# Designing a minibinder against Clostridium lysozyme

Target, lysozyme from Clostridium: MKQIVDISNLNGNVDLQIFKSAGYKGIVAKVSEGETFVDRLWGQNYGNARALNLMVGLYHFARFKNKAKAIREANFFVSLIQNISPNFVVLDFQQDCSGDVTDVCLAFLDSIFL

Starting minibinder: MKPVIVLPSDIAGIDVEQDGDDFIFFFYDEDDELLAIITYEDGKVSTERIKEEEYDERFKKVQDQLSR

Predicted complex (target, then binder):
């Protein structure tokens, strides 16, 4: 049963009270994509969820296909969220890699929250 | 350290239970059927796959390596 809603800037301004009243207990909010894209609403989404005592995950949409880019994307993601405390973080990885997907994803994951 | 999960394209929904630093993630397919459970307990992660043929094996390897 879905009890966490996935939101991003593509959803526009979202009234999280509506989701809370419907029984949802949290959100996963997009923060970044690749090395340069920042979801312009992620701070608002995070803050609104916290004000309503909702659980908050923060996610990064991967554009990397090798370890070097994975590390740069991880550093970028961390630079945005390092001063806040989400309940969990998410790597959204849908790329086709020329190498082992495990190795590139682990390069990202080992680089966050060191 | 906060739990980190990897979302493959075949996961359509998530539920999470948290108790302090312990987490249980429930992943659901497009039919709202339970696909996998990921547990973070005492800094260790384990993965239970309910529908093994539908859960992307590449992501099993990633999740299992997080428990090292």
């Amino acid at each position: 049963m879905k009890q966490i809603v996935d939101i991003s800037n593509l959803n526009g301004n979202v009234d999280l009270q509506i989701f809370k009243s419907a029984g949802y207990k949290g959100i996963v909010a997009k923060v970044s994509e690749g090395e340069t894209f920042v979801d312009r609403l992620w701070g608002q989404n995070y803050g609104n969820a916290r004000a309503l005592n909702l659980m908050v995950g923060l996610y990064h949409f991967a554009r990397f296909k090798n370890k070097a880019k994975a590390i740069r994307e991880a550093n970028f993601f961390v630079s945005l969220i390092q001063n806040i405390s989400p309940n969990f973080v998410v790597l959204d990885f849908q790329q086709d890699c020329s190498g082992d997907v495990t190795d590139v994803c682990l390069a990202f994951l080992d680089s966050i929250f060191l | 350290m906060k739990p980190v999960i990897v979302l493959p394209s075949d996961i359509a929904g998530i539920d999470v239970e948290q108790d302090g630093d312990d987490f249980i993630f429930f992943f659901y397919d497009e039919d709202d059927e339970l696909l996998a459970i990921i547990t973070y307990e005492d800094g260790k992660v384990s993965t239970e796959r309910i529908k093994e043929e539908e859960y992307d094996e590449r992501f099993k390897k990633v999740q299992d390596q997080l428990s090292r």

The binder's first strand pairs with the target's backbone at Val89 and Leu91. Its second strand lies near target Ile4 and Phe88, and its helix rests against the target helix bearing Val101, Thr102 and Leu106. All structures and binding effects here are computed predictions, not laboratory measurements.

## Variant 1

Problem: What does P3Q/V62Q do, placing glutamine in the binder's opening loop and its helix?

Solution: Predicted affinity is far lower, so the starting design remains the current lead. Binder Pro3 lies against target Phe88 and forms a backbone hydrogen bond with Val89, while binder Val62 meets target Thr102 and Cys105. The variant cannot be placed reliably. Flexible, polar glutamine may suit these spots poorly, but neither replacement can be singled out.

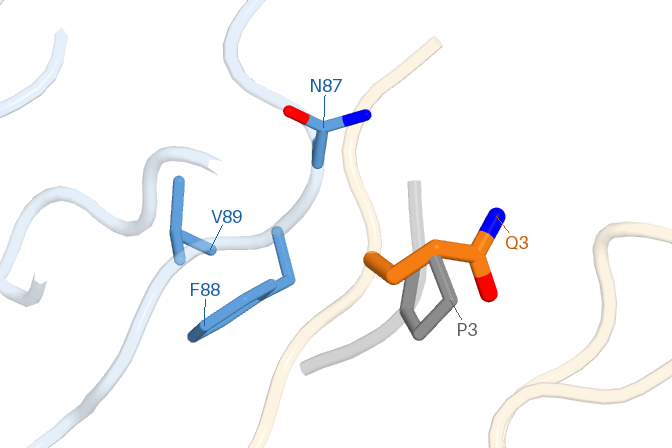
P3Q near target Asn87, Phe88 and Val89, with the old side chain gray, the new one orange and target residues blue. Throughout, dashed lines are the polar contacts of just the one model drawn; only those that persist from model to model count as bonds in the text.

## Variant 2

Problem: How does I14F, in the binder's second strand, compare?

Solution: It is predicted to boost binding and becomes the current lead. Binder Ile14 offered a backbone hydrogen bond to target Ile4, whereas phenylalanine nestles against target Ile4, Val28 and Phe88. The larger ring probably fills this hydrophobic patch more fully, although binder Val16 loses contact with target Phe88.

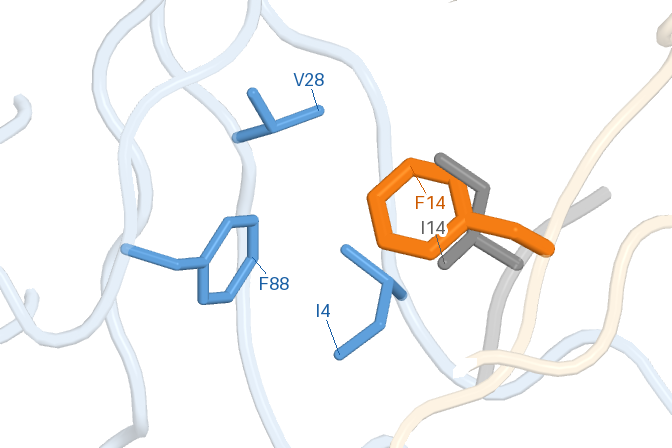
I14F beside target Ile4, Val28 and Phe88.

## Variant 3

Problem: What follows from V6M/R58Y, in the first strand and the helix?

Solution: The pair is expected to hurt greatly and is dropped. In the current lead, binder Val6 touches target Leu91 and binder Arg58 touches target Val101. No dependable bound arrangement emerges for the variant, so contacts cannot show which replacement is responsible.

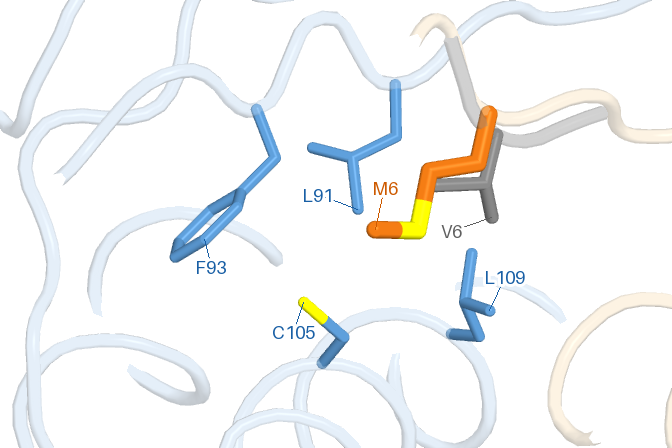
V6M near target Leu91, Phe93, Cys105 and Leu109.

## Variant 4

Problem: D15Y/F59Y puts tyrosine in the second strand and the helix. What happens?

Solution: It is predicted to diminish binding sharply, and the current lead stands. Binder Asp15 contacts target Gln3 and forms a salt bridge with Lys25, while binder Phe59 meets target Phe93 and Val101. The variant's placement is uncertain. Removing a charge or bringing a hydroxyl into a nonpolar patch could each be costly.

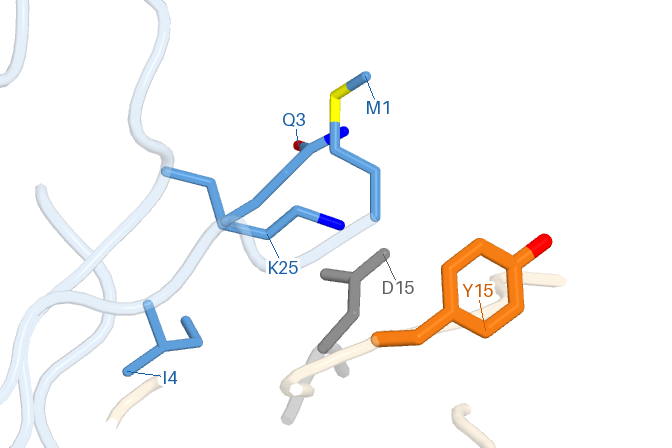
D15Y, laid onto the earlier design's pose, near target Met1, Gln3, Ile4 and Lys25.

## Variant 5

Problem: How do the loop replacements S9K/L66A fare?

Solution: Predicted affinity is higher, and both enter the current lead. Binder Lys9 keeps serine's contact with target Gln94 and adds a salt bridge to target Asp96. Binder Ala66 only grazes target Leu109 and Phe113, which leucine had rested against. Elsewhere, binder Val4 gains contact with target Leu109, and binder Tyr28 loses its hydrogen bond to target Met1. The new charge pair is a plausible cause, though neither replacement is tested alone.

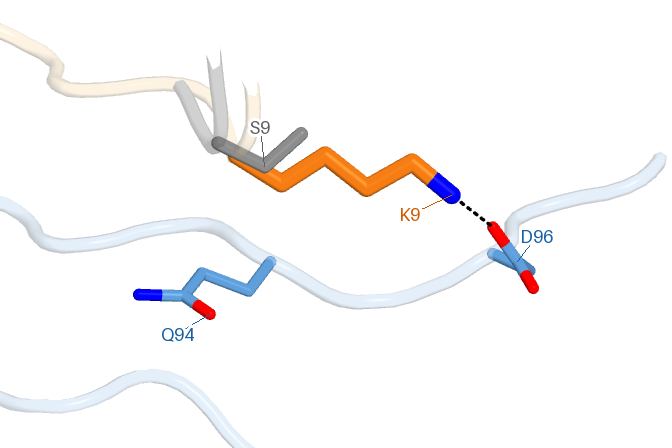
S9K beside target Gln94 and Asp96.

## Variant 6

Problem: What does F14W do by enlarging the ring in the second strand?

Solution: Predicted affinity is about the same, so the binder keeps Phe14. Tryptophan retains target Ile4, Val28 and Phe88, reaches Val90 and adds a backbone hydrogen bond to target Lys2. Binder Asp15 and Val16 also gain contacts, but binder Glu17 loses its salt bridge to target Lys25. The gains and the loss may cancel.

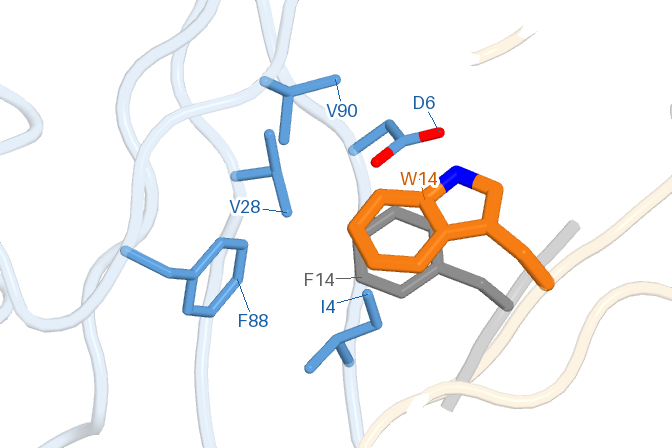
F14W among target Ile4, Val28, Phe88 and Val90.

## Variant 7

Problem: V62I adds one carbon to a helix side chain. What is the effect?

Solution: It is predicted to be harmless, but is not adopted. Valine and isoleucine both sit against target Thr102 and Cys105, suggesting that either branched hydrophobic residue serves here.

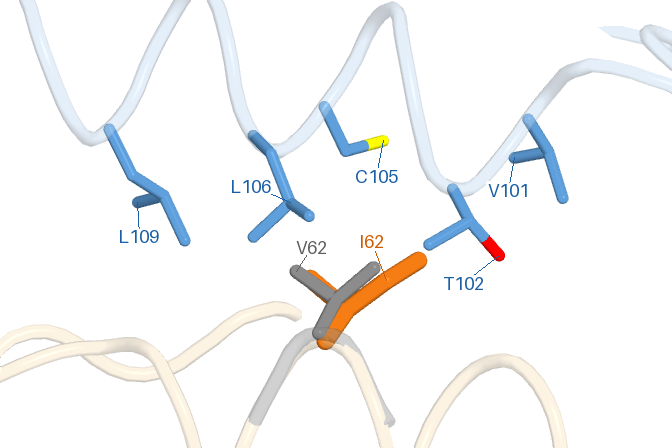
V62I facing target Thr102, Cys105 and Leu106.

## Variant 8

Problem: How does F25M/R58D, in the third strand and the helix, compare?

Solution: It is predicted to be very harmful and is discarded. Binder Met25 preserves phenylalanine's contact with target Phe88. Binder Arg58 had touched target Val101 and made a backbone hydrogen bond to Thr102, whereas aspartate brings a negative charge close to target Asp100. Repulsion is a likely contributor, but the replacements are not separated, and other contacts shift too: binder Gln18 and Phe23 leave target Asn87 for Met55.

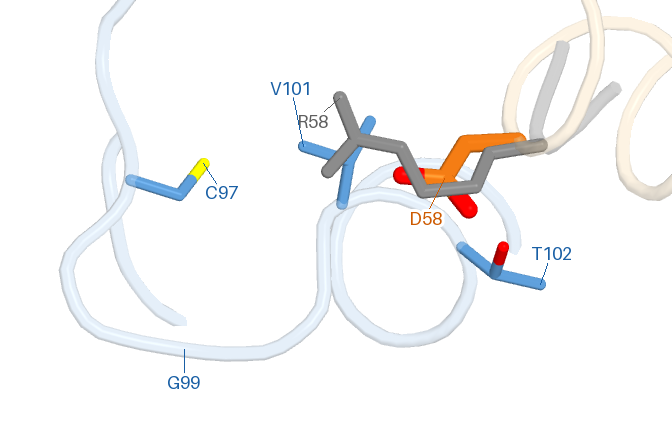
R58D near target Gly99, Val101 and Thr102.

## Variant 9

Problem: What comes of R68K, at the binder's last residue?

Solution: Little change in binding is expected, and the binder keeps Arg68. Arginine forms a salt bridge with target Asp110 and leans on Phe113, while lysine merely brushes that ring. These terminal contacts seem to contribute little.

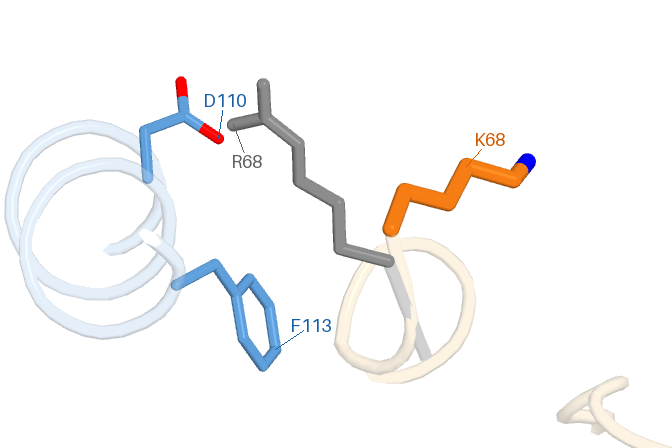
R68K beside target Asp110 and Phe113.

## Variant 10

Problem: What does P3S do in the opening loop?

Solution: It is predicted to diminish binding severely and is rejected. Binder Pro3 contacts target Phe88 and hydrogen-bonds to the backbone of Val89, but with serine no trustworthy complex emerges. Serine could make the same backbone bond, so proline's rigidity or nonpolar ring probably matters. Losing it might also explain variant 1.

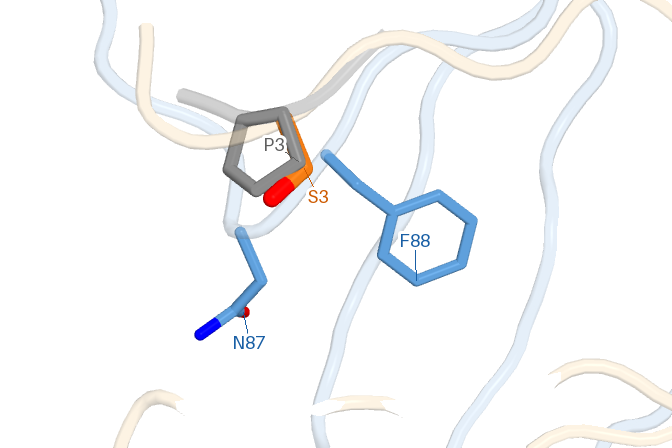
P3S near target Asn87 and Phe88.

## Variant 11

Problem: How does K2P, one position earlier in that loop, fare?

Solution: It is expected to help and joins the current lead. Binder Lys2 touched target Pro86 and Asn87. Proline keeps only the first of these, while binder Met1 gains contact with target Ile112. Consecutive prolines may stiffen the loop in a shape that suits the target.

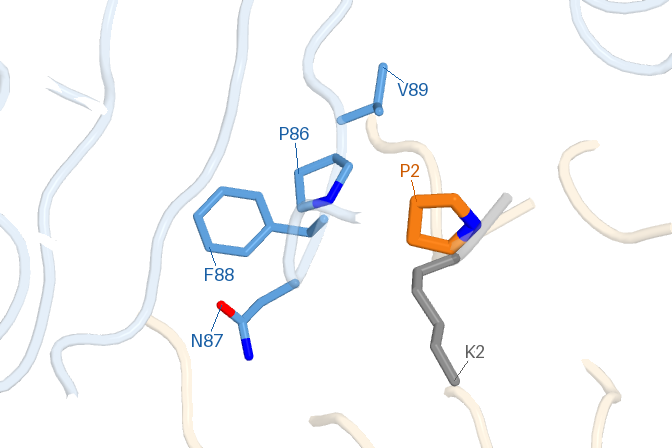
K2P beside target Pro86 and Asn87.

## Variant 12

Problem: K61E reverses a charge on the helix. What follows?

Solution: Predicted affinity hardly moves, and binder Lys61 stays. Both side chains lie against target Thr102, an uncharged partner that appears indifferent to the reversal.

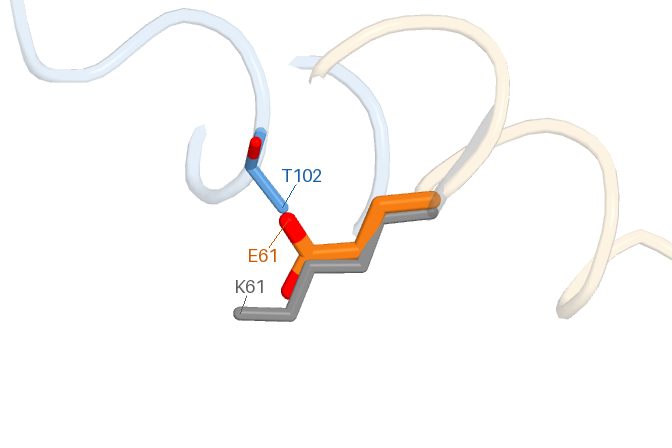
K61E beside target Thr102.

## Variant 13

Problem: What happens when L7V shortens a side chain in the first strand?

Solution: The replacement is predicted to be neutral and is not retained. Like leucine, valine contacts target Val90 and forms backbone hydrogen bonds with target Leu91 and Phe93. Strand pairing may matter more here than side-chain length.

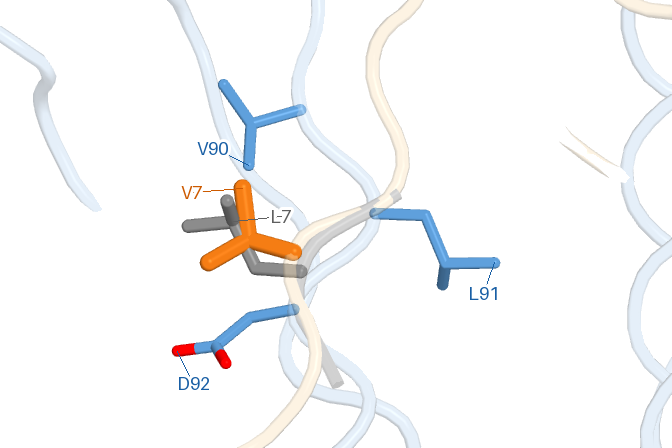
L7V alongside target Val90, Leu91 and Asp92.

## Variant 14

Problem: D31N removes a negative charge from a loop. How does it compare?

Solution: Binding is expected to stay much the same, and the current lead is unchanged. Neither residue makes lasting contact with the target, which fits that result.

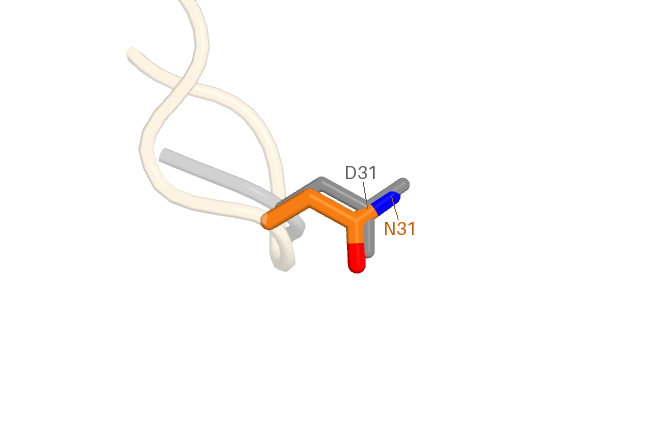
D31N, with no target residue close enough to be drawn.

## Variant 15

Problem: What is the effect of F59N, in the helix?

Solution: Predicted affinity is lower, so binder Phe59 stays. Its ring rests on target Phe93 and Val101, whereas the smaller, polar asparagine finds no stable partner. The lost hydrophobic packing probably outweighs a new contact between binder Gln18 and target Met55.

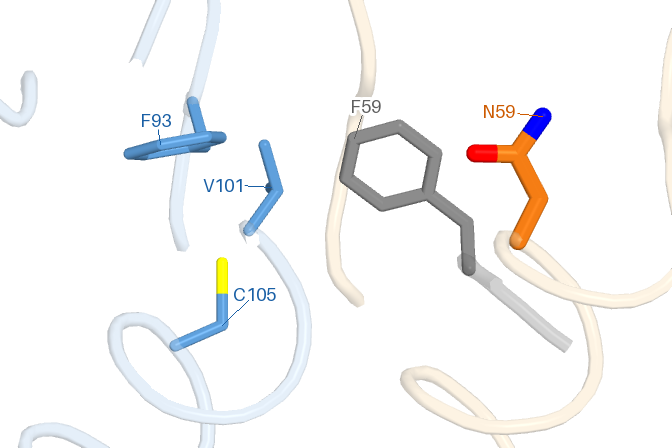
F59N near target Phe93, Val101 and Cys105.

## Variant 16

Problem: What comes of G13S/D29N, in the second strand and a loop?

Solution: The pair is predicted to be helpful and becomes the current lead. Binder Ser13, like glycine before it, only skims target Lys2, and binder position 29 has no persistent target contact in either form. The contacts do not explain the gain, and neither replacement can take the credit alone.

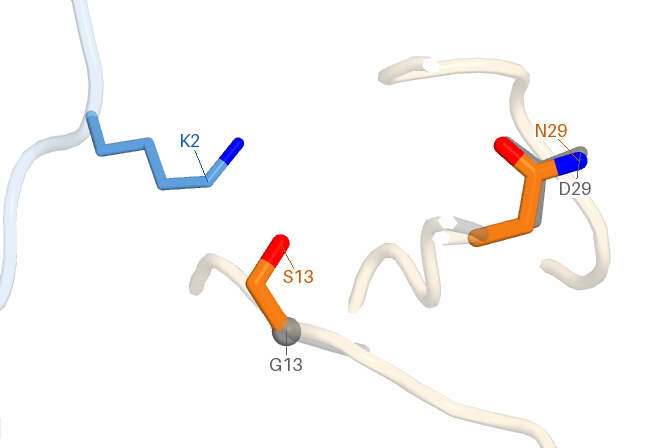
G13S/D29N, shown with target Lys2.

## What this target wants from a binder

The best design overall is variant 16, which carries K2P/S9K/G13S/I14F/D29N/L66A and has far higher predicted affinity than the start.

Final sequence: MPPVIVLPKDIASFDVEQDGDDFIFFFYNEDDELLAIITYEDGKVSTERIKEEEYDERFKKVQDQASR

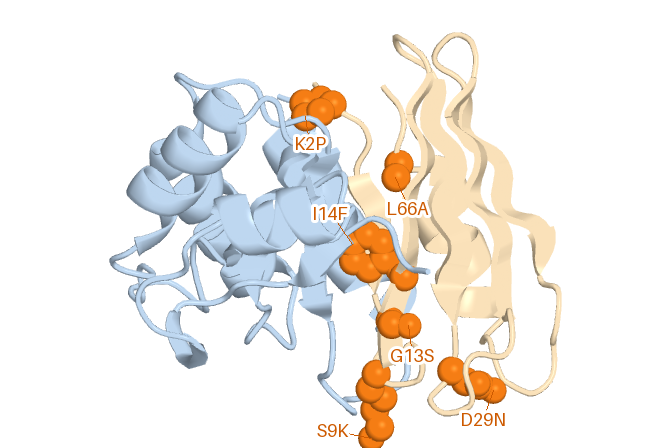
The final complex, with the target pale blue, the binder pale orange and side chains that differ from the start as orange spheres.

The predictions favor a hydrophobic strand at binder positions 4 to 7, paired with the backbone of target Val89, Leu91 and Phe93 and preceded by prolines at 2 and 3. They also favor aromatic rings on the target's nonpolar patches: phenylalanine or tryptophan at binder position 14 for target Ile4, Val28 and Phe88, and phenylalanine at 59 for target Phe93 and Val101. Valine or isoleucine at binder position 62 suits the target helix. Binder Lys9, opposite target Asp96, is favored together with Ala66, and binder Ser13 together with Asn29. Binder positions 7, 31, 61 and 68 tolerate the replacements tried.

The clearest things to avoid are losing binder Pro3 and putting a small polar residue at 59. A negative charge at binder position 58, near target Asp100, also looks unfavorable, although that evidence comes from a paired replacement.